# Mutating a minibinder against a DUF6876 domain-containing protein

The target is a DUF6876 domain-containing protein from Acaryochloris thomasi RCC1774.

Target sequence: MKPKELEQRLRQFQPSPTRHRHFTGLLYTDGILYIIEKLEIEWLVLAIATHQKGTSITASKELQQFQCWKFHNGSTPVLFCYRDRLNTSPEFGRQVRATAFPLPELELFVVEGCLMLPSEYEGS

Starting binder sequence: NKKKREEAKIELFRLYYQVAEIIFEGDGSSEEIQKLIDALEKIDDENLSEEEKKFKKFLIKVLKKFQ

Here is the predicted structure of the unmutated complex.
Amino acid sequence: MKPKELEQRLRQFQPSPTRHRHFTGLLYTDGILYIIEKLEIEWLVLAIATHQKGTSITASKELQQFQCWKFHNGSTPVLFCYRDRLNTSPEFGRQVRATAFPLPELELFVVEGCLMLPSEYEGS
Amino acid sequence: NKKKREEAKIELFRLYYQVAEIIFEGDGSSEEIQKLIDALEKIDDENLSEEEKKFKKFLIKVLKKFQ
């Protein structure tokens, strides 16, 4: 599947009450289940799920309600977490090990303990 | 055996945190990754619940993505 076709497919997911449960306790949507299978992003899900247990998240009511996660692909791939969609100051930022990834970036939200695609977020 | 099950769960969680950190070790070796895969495979599935077995497989998939 071409990158443009994949990006369009991701935008087709819509808000839904359906939730899947990761062993770590993180919930996730049908859109996330799709990209786990299509993009093999178990590593990204694990990184996000593990970060939910960190003190920066557990001590912050704001971050528990909404997080914006951005993975920037490239020769120096980096994963960021922001408290809002403005992406002005990251709450977390670390270089990720190089891995094959078909998009230049991926944006995901964690909303009240549920990992989702932006198209699945009702607060847009 | 209740003791064996508890030991397997503890080891699975110890390895989980090591696997999660591998994601951010930008210059780590494939030998380090293989050691973690081997350690996960040493956990006897008979001592794990179905959910824990699925999680073990999930962790191995993470490691293999970076191998």
């Amino acid at each position: 599947m071409k990158p443009k076709e994949l990006e369009q497919r991701l935008r087709q997911f819509q808000p839904s009450p359906t939730r899947h449960r990761h062993f770590t306790g993180l919930l996730y949507t049908d859109g996330i289940l799709y990209i786990i299978e299509k993009l093999e992003i178990e590593w990204l899900v694990l990184a996000i799920a593990t970060h939910q247990k960190g003190t920066s998240i557990t001590a912050s009511k704001e971050l528990q309600q909404f997080q914006c996660w951005k993975f920037h692909n490239g020769s120096t791939p980096v994963l960021f977490c922001y408290r809002d969609r403005l992406n002005t100051s990251p709450e977390f930022g670390r270089q990720v090990r190089a891995t094959a990834f078909p998009l230049p970036e991926l944006e995901l939200f964690v909303v009240e303990g549920c990992l989702m695609l932006p198209s699945e977020y009702e607060g847009s | 055996n209740k003791k064996k099950r508890e030991e397997a769960k503890i080891e699975l969680f110890r390895l989980y945190y090591q696997v999660a950190e591998i994601i951010f070790e930008g210059d780590g070796s494939s030998e380090e990754i293989q050691k973690l895969i081997d350690a996960l495979e040493k956990i006897d599935d008979e001592n794990l619940s179905e959910e824990e077995k699925k999680f073990k497989k999930f962790l191995i998939k993470v490691l293999k993505k970076f191998q």

All structures and binding effects described here are computed, and none has been measured.

## Glu21Asp + Ile23Val + Val62Ile

This mutant is predicted to impair binding greatly relative to the starting design, which remains the reference. Binder Glu21 forms a salt bridge with target Arg94 that the shorter aspartate loses. Binder Val23 retains the backbone hydrogen bond to target Arg97 but gives up isoleucine's packing against target Trp43, Leu46 and Ala47. Binder Ile62 keeps valine's partners. Even conservative mutations can evidently be costly together, although their individual shares cannot be separated.

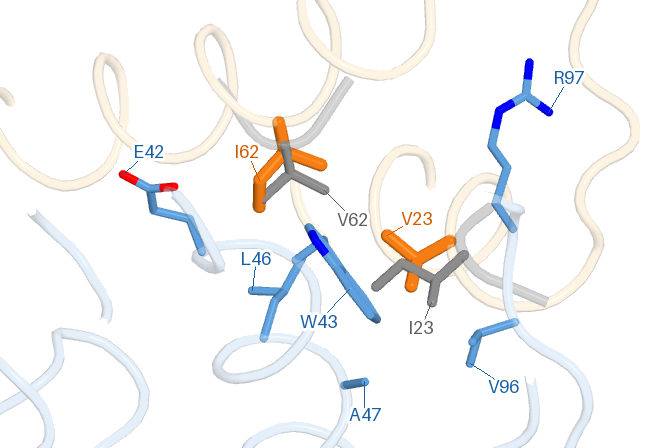
Ile23Val + Val62Ile near target Trp43, Leu46 and Ala47, with old side chains gray, new ones orange and target residues blue. These views use one predicted model apiece and draw its polar contacts as dashes; the text goes by what most predictions agree on, which may be fewer bonds.

## Tyr16Ala + Glu51Asp + Lys65Arg

The calculation disfavors this combination. In the first helix, binder Tyr16 rests against target Thr24, Leu46 and Thr50 and hydrogen-bonds to Thr50, whereas alanine only grazes this surface. Binder Asp51 lacks glutamate's contact with target Phe23. Binder Arg65 preserves the salt bridge to target Glu40 and adds hydrogen bonds, apparently too little to offset the lost packing.

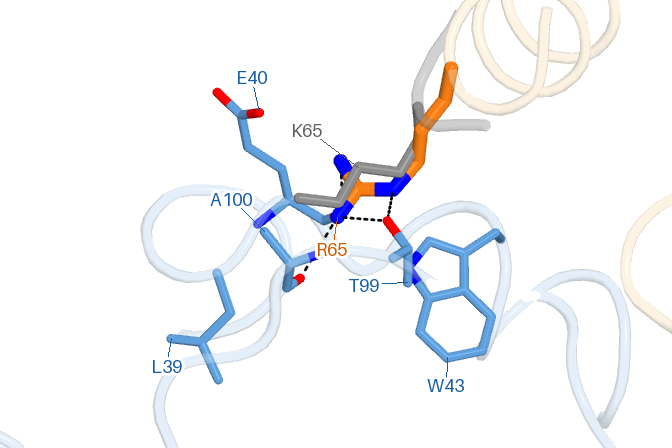
Lys65Arg beside target Glu40, Trp43, Thr99 and Ala100.

## Ile23Leu + Phe58Ala + Val62Leu

These mutations are expected to reduce affinity sharply. In the third helix, binder Phe58 spans target His22, Glu42, Val45 and Leu46, while alanine reaches only Glu42. Both new leucines also lose contact with target Leu46. Withdrawing three side chains from one hydrophobic residue is a plausible cause, and it illustrates that similar hydrophobicity does not guarantee a similar fit.

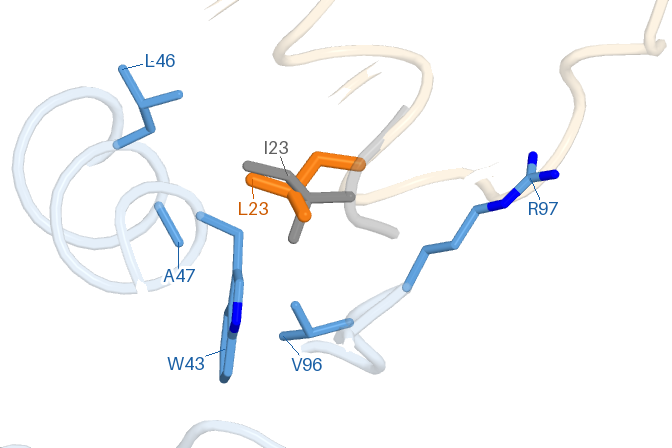
Ile23Leu beside target Trp43, Leu46, Ala47 and Arg97.

## Gly28Glu + Ile33Leu + Glu51Asp

This mutant is predicted to improve binding and becomes the reference. In the binder's loop, Gly28 engages target Arg97 through its backbone alone. Glutamate keeps that hydrogen bond and adds a salt bridge to the positively charged side chain. Binder Leu33 touches the same arginine less than isoleucine does, and binder Asp51 here maintains contact with target Phe23. The new charge pair is the likeliest benefit, although it is not tested alone.

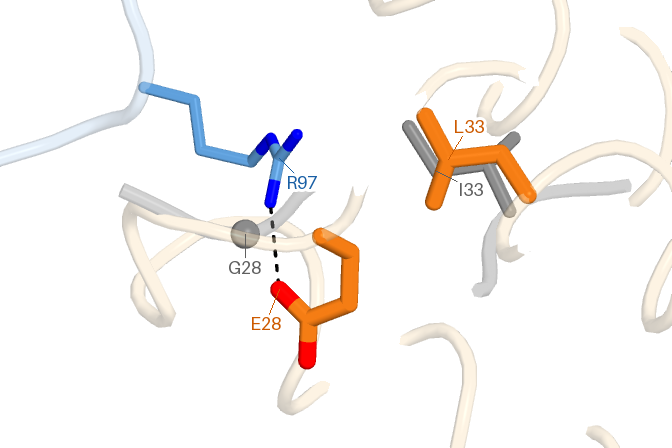
Gly28Glu + Ile33Leu around target Arg97.

## Gly26Leu + Glu28Ala + Phe58Val

The predicted effect is neutral, so the reference is retained. Binder Ala28 forfeits the salt bridge to target Arg97, and binder Val58 keeps only target Glu42 among the ring's partners. Meanwhile, binder Leu26 settles against target Gln95, Val96 and Arg97, and binder Tyr17 gains target Thr50 and Lys53. The gains and losses may roughly cancel.

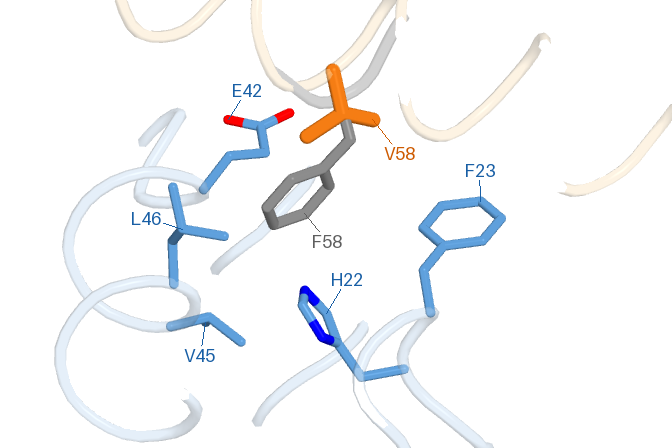
Phe58Val near target His22, Glu42, Val45 and Leu46.

## Glu21Met + Glu28Asp + Phe55Asp

This set is predicted to be strongly deleterious. Binder Phe55 covers target His22, Phe23, Thr24 and Leu46. Aspartate retains only the Phe23 contact and puts a charge beside a largely nonpolar patch, which probably carries a desolvation cost. The other two mutations remove the salt bridges to target Arg94 and Arg97, so electrostatic losses may contribute too.

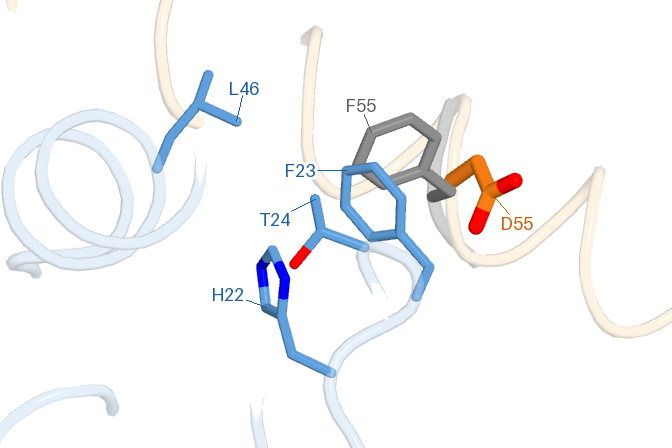
Phe55Asp among target His22, Phe23, Thr24 and Leu46.

## Phe13Tyr + Leu59Met + Val62Leu

A large reduction in affinity is expected. Binder Tyr13 meets target Phe23 as phenylalanine does, but binder Met59 loses its hold on target Leu46. Binder Leu62 touches only target Trp43, whereas valine also reaches Glu42 and Leu46. The compact valine may fit against this target helix in a way that longer side chains cannot.

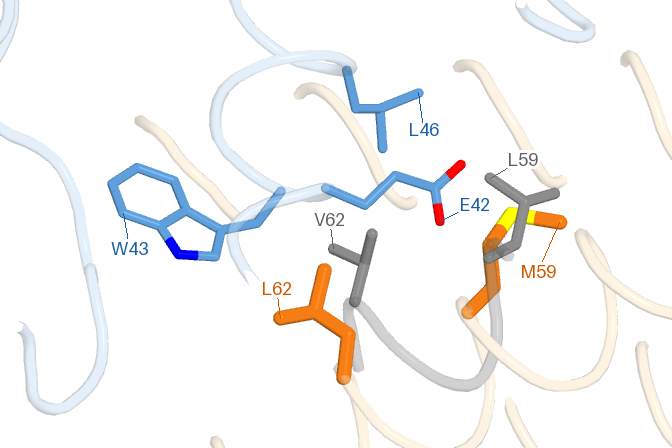
Val62Leu + Leu59Met facing target Glu42, Trp43 and Leu46.

## Phe13Met + Tyr16Trp + Gly26Glu

The calculation favors this mutant, and all three mutations pass into the reference. Binder Trp16 preserves tyrosine's hydrogen bond to target Thr50 while laying its larger ring against target Thr24 and Lys53. Nearby, binder Tyr17 gains target Thr50, and binder Val19 and Ala20 gain target Leu46. In the loop, binder Glu26 adds a hydrogen bond to target Gln95. Together these contacts appear to outweigh binder Met13's slighter contact with target Phe23 and the loss of binder Glu28's salt bridge.

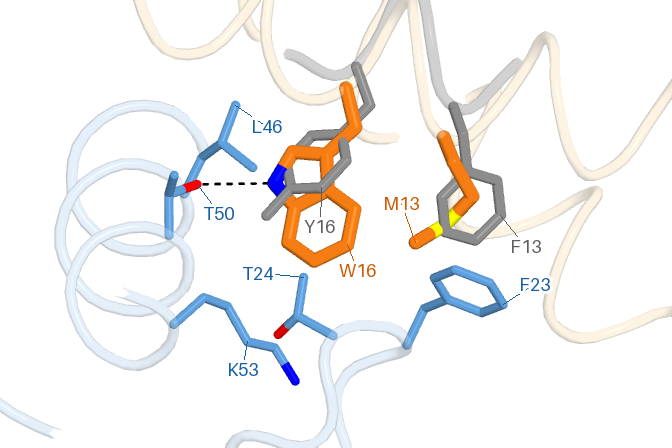
Tyr16Trp + Phe13Met near target Phe23, Thr24, Thr50 and Lys53.

## Glu31Ala + Lys65Arg + Phe66Leu

Predicted binding is essentially unchanged, and the mutations are not adopted. Binder position 31 has no lasting target contact in either form. Binder Arg65 conserves the positive charge and the salt bridge to target Glu40. Binder Leu66 loses target Thr99 but still lies against target Trp43 and Arg97, suggesting that an aromatic ring is dispensable there.

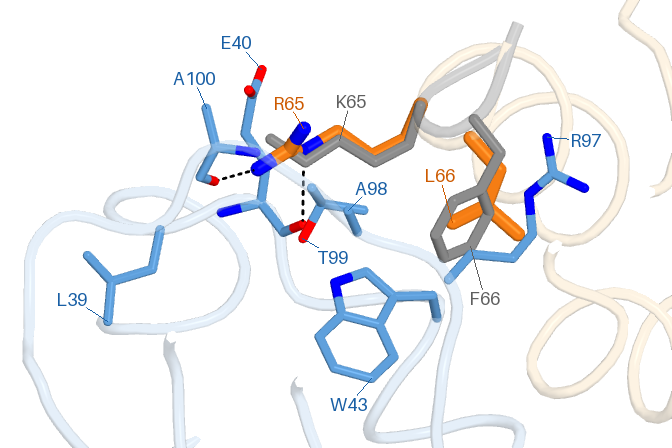
Lys65Arg + Phe66Leu beside target Glu40, Trp43, Arg97 and Thr99.

## Arg14Lys + Trp16Ala + Ile22Ala

These changes are predicted to impair binding severely. Binder positions 14 and 22 have little or no contact with the target before or after mutation. Truncating binder Trp16, however, removes its packing against target Thr24 and Lys53 and its hydrogen bond to target Thr50. That loss is the most likely explanation, in keeping with the earlier mutant containing Tyr16Ala.

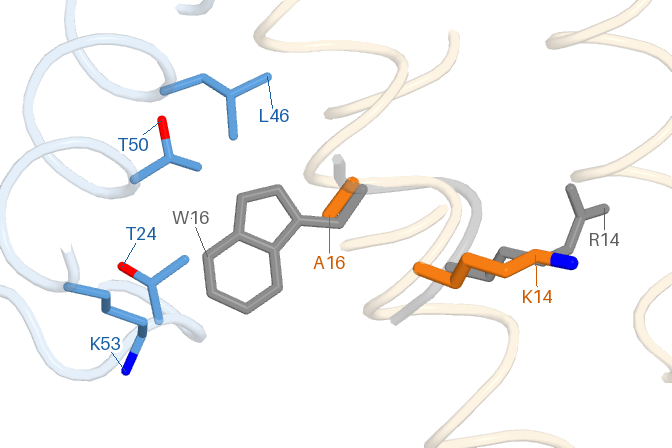
Trp16Ala + Arg14Lys with target Thr24, Leu46, Thr50 and Lys53.

## Val19Thr + Ile23Ala + Glu52Lys

This mutant is expected to reduce affinity. Binder Ala23 keeps target Trp43 and the backbone bond to target Arg97 but falls short of target Leu46 and Ala47. Binder Thr19 still meets Leu46, though with a more polar side chain, and the charge reversal at binder position 52 removes a contact with target Phe23. Thinner hydrophobic packing probably contributes.

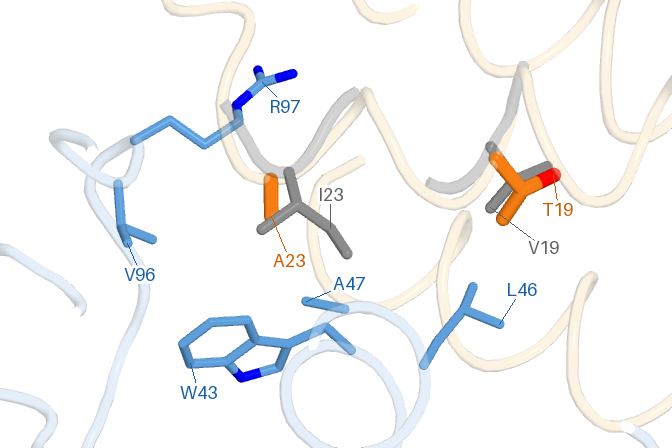
Ile23Ala + Val19Thr near target Trp43, Leu46 and Ala47.

## Trp16Ala + Lys61Arg + Val62Ile

The combination is heavily disfavored by the calculation. Alanine again strips away the contacts of binder Trp16. In addition, binder Arg61 loses target Glu42, and binder Ile62 retains only target Trp43. The first and third helices thus both shed contacts, and new ones, such as binder Leu12 with target Phe23, seem unable to compensate.

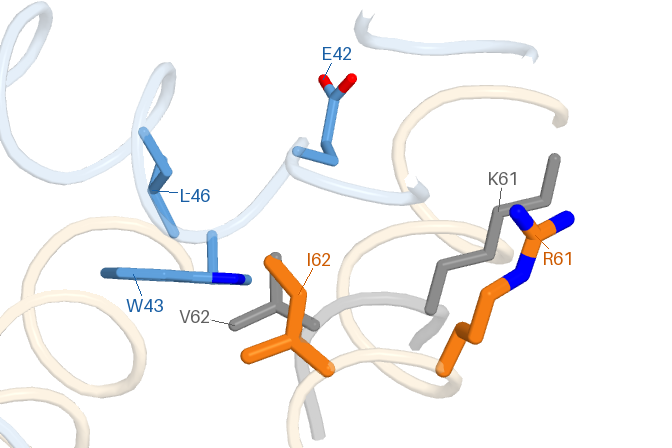
Val62Ile + Lys61Arg facing target Glu42, Trp43 and Leu46.

## Asp51Phe + Lys61Thr + Lys65Leu

The mutant is predicted to be deleterious. Binder Phe51 gains packing against target Arg21 and Phe23, and binder Thr61 still meets target Glu42. Binder Leu65 stays beside target Glu40 but cannot form lysine's salt bridge, while binder Phe55 loses target Leu46. The added hydrophobic contact appears not to repay these losses.

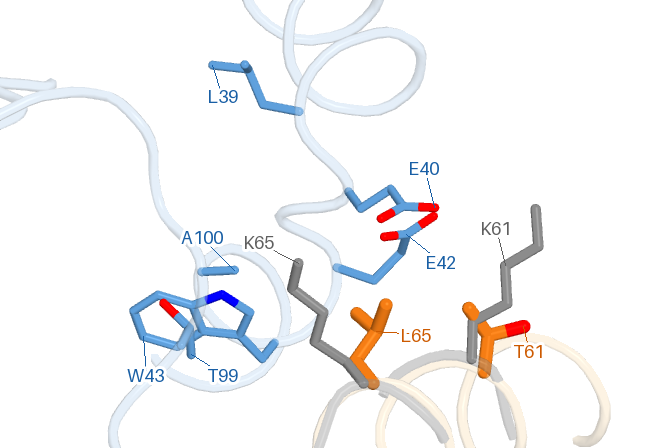
Lys65Leu + Lys61Thr near target Glu40, Glu42 and Trp43.

## Tyr17Gln + Val19Tyr + Glu26His

Binding is predicted to be greatly impaired. The mutant cannot be placed reliably on the target, so its contacts are unknown. In the reference, the three positions engage target Thr50, Leu46 and Gln95, respectively. A bulky tyrosine in place of binder Val19 might crowd the interface, but this is conjecture.

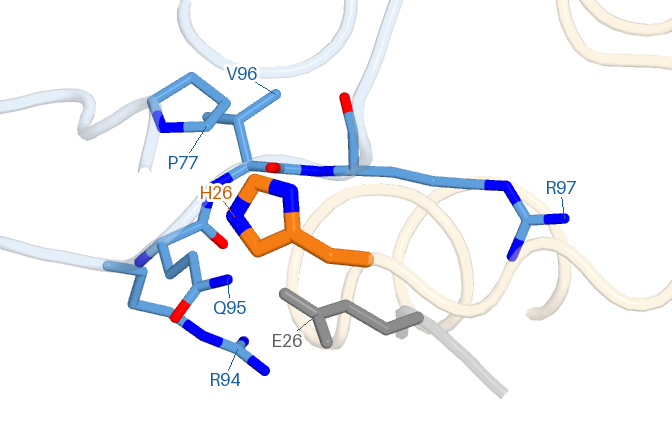
Glu26His overlaid on the reference pose, near target Arg94, Gln95 and Arg97.

## Glu21Pro + Phe58Trp + Lys65Ser

Affinity is expected to fall steeply. Binder Trp58 reaches target Ile36 but gives up target Leu46. Binder Pro21 and Ser65 abandon the salt bridges to target Arg94 and Glu40, respectively. Proline also lacks the amide hydrogen used in helical hydrogen bonding and may distort the binder's first helix.

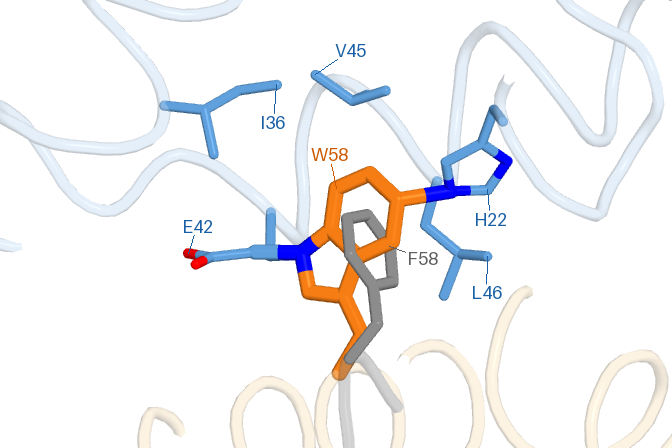
Phe58Trp among target His22, Ile36, Glu42, Val45 and Leu46.

## Glu28His + Val62Arg + Phe66Gln

The calculation strongly disfavors this mutant and finds no dependable binding geometry. In the reference, binder Val62 and Phe66 both lie against target Trp43. A long, charged arginine and a polar glutamine would presumably suit that hydrophobic surface poorly, although an effect of the loop mutation cannot be excluded.

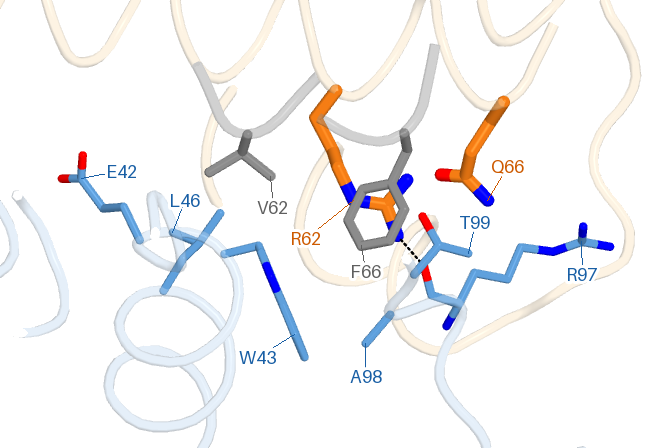
Val62Arg + Phe66Gln with target Glu42, Trp43, Leu46 and Arg97.

## Trp16Met + Phe58Val + Phe66Met

Replacing these three aromatic residues is predicted to be neutral, and the reference stands. Binder Met16 loses the hydrogen bond but, unlike alanine, covers target Thr24, Leu46 and Thr50. Binder Met66 keeps target Trp43 and Arg97, while binder Val58 again touches only target Glu42. Moderate nonpolar bulk seems sufficient at these sites. Binder Ile23 also loses target Leu46 and Ala47, so those contacts alone do not explain the results at that position.

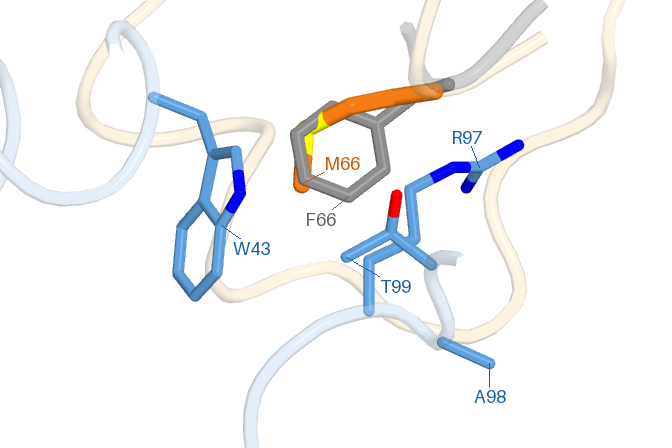
Phe66Met beside target Trp43, Arg97, Ala98 and Thr99.

## Ile23Glu + Glu26Ser + Lys61Leu

These mutations are predicted to be highly deleterious. No trustworthy model of the complex emerges, leaving only the old contacts as a guide. Glutamate at binder position 23 would bring a charge against target Trp43, Leu46 and Ala47, a likely mismatch. The other mutations may disturb contacts with target Gln95 and Glu42.

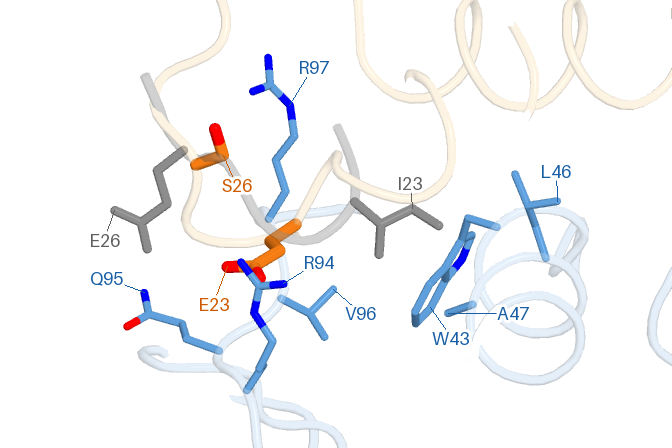
Ile23Glu + Glu26Ser overlaid on the reference pose, near target Trp43, Leu46, Gln95 and Arg97.

## Phe13Met + Tyr16Trp + Gly26Glu + Gly28Glu + Ile33Leu + Glu51Asp

The best design overall carries these six mutations. It is predicted to bind far better than the starting design, and its interface is modelled with confidence.

Final binder sequence: NKKKREEAKIELMRLWYQVAEIIFEEDESSEELQKLIDALEKIDDENLSEDEKKFKKFLIKVLKKFQ

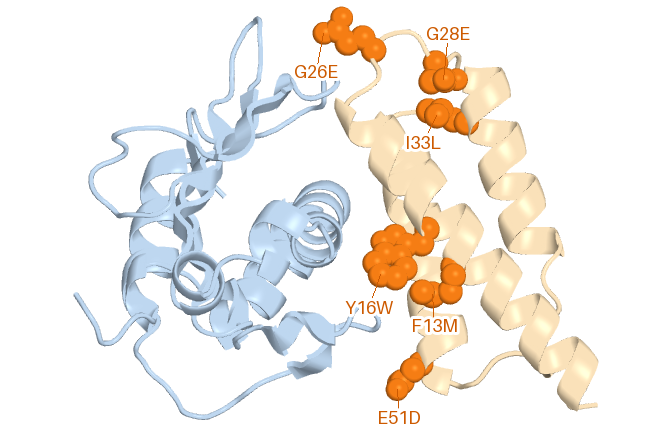
The final complex, with the target pale blue, the binder pale orange and side chains that differ from the start as orange spheres.

The predictions favor a binder that fits nonpolar side chains closely around target Trp43, Leu46 and Ala47. Binder Ile23 and Val62 appear central, since every mutant altering either is disfavored, though always alongside other mutations. Binder Val19, Ala20, Phe55 and Leu59 add packing around target Leu46, and the unmutated binder Phe24 extends it toward target Leu79, Phe92 and Val96. Binder position 16 appears to need a substantial side chain that reaches target Thr50, such as tryptophan or methionine. In neutral combinations, binder position 58 accepts valine and position 66 accepts leucine or methionine.

Around this core, the calculation favors complementary polar groups: binder Glu21 for target Arg94, lysine or arginine at binder position 65 for target Glu40, and a glutamate-rich loop beside target Gln95 and Arg97. The predictions argue against alanine at binder positions 16 and 23, larger residues at 62, charges at 23, 55 or 62, proline in the first helix, and surrendering the salt bridges at binder positions 21 and 65.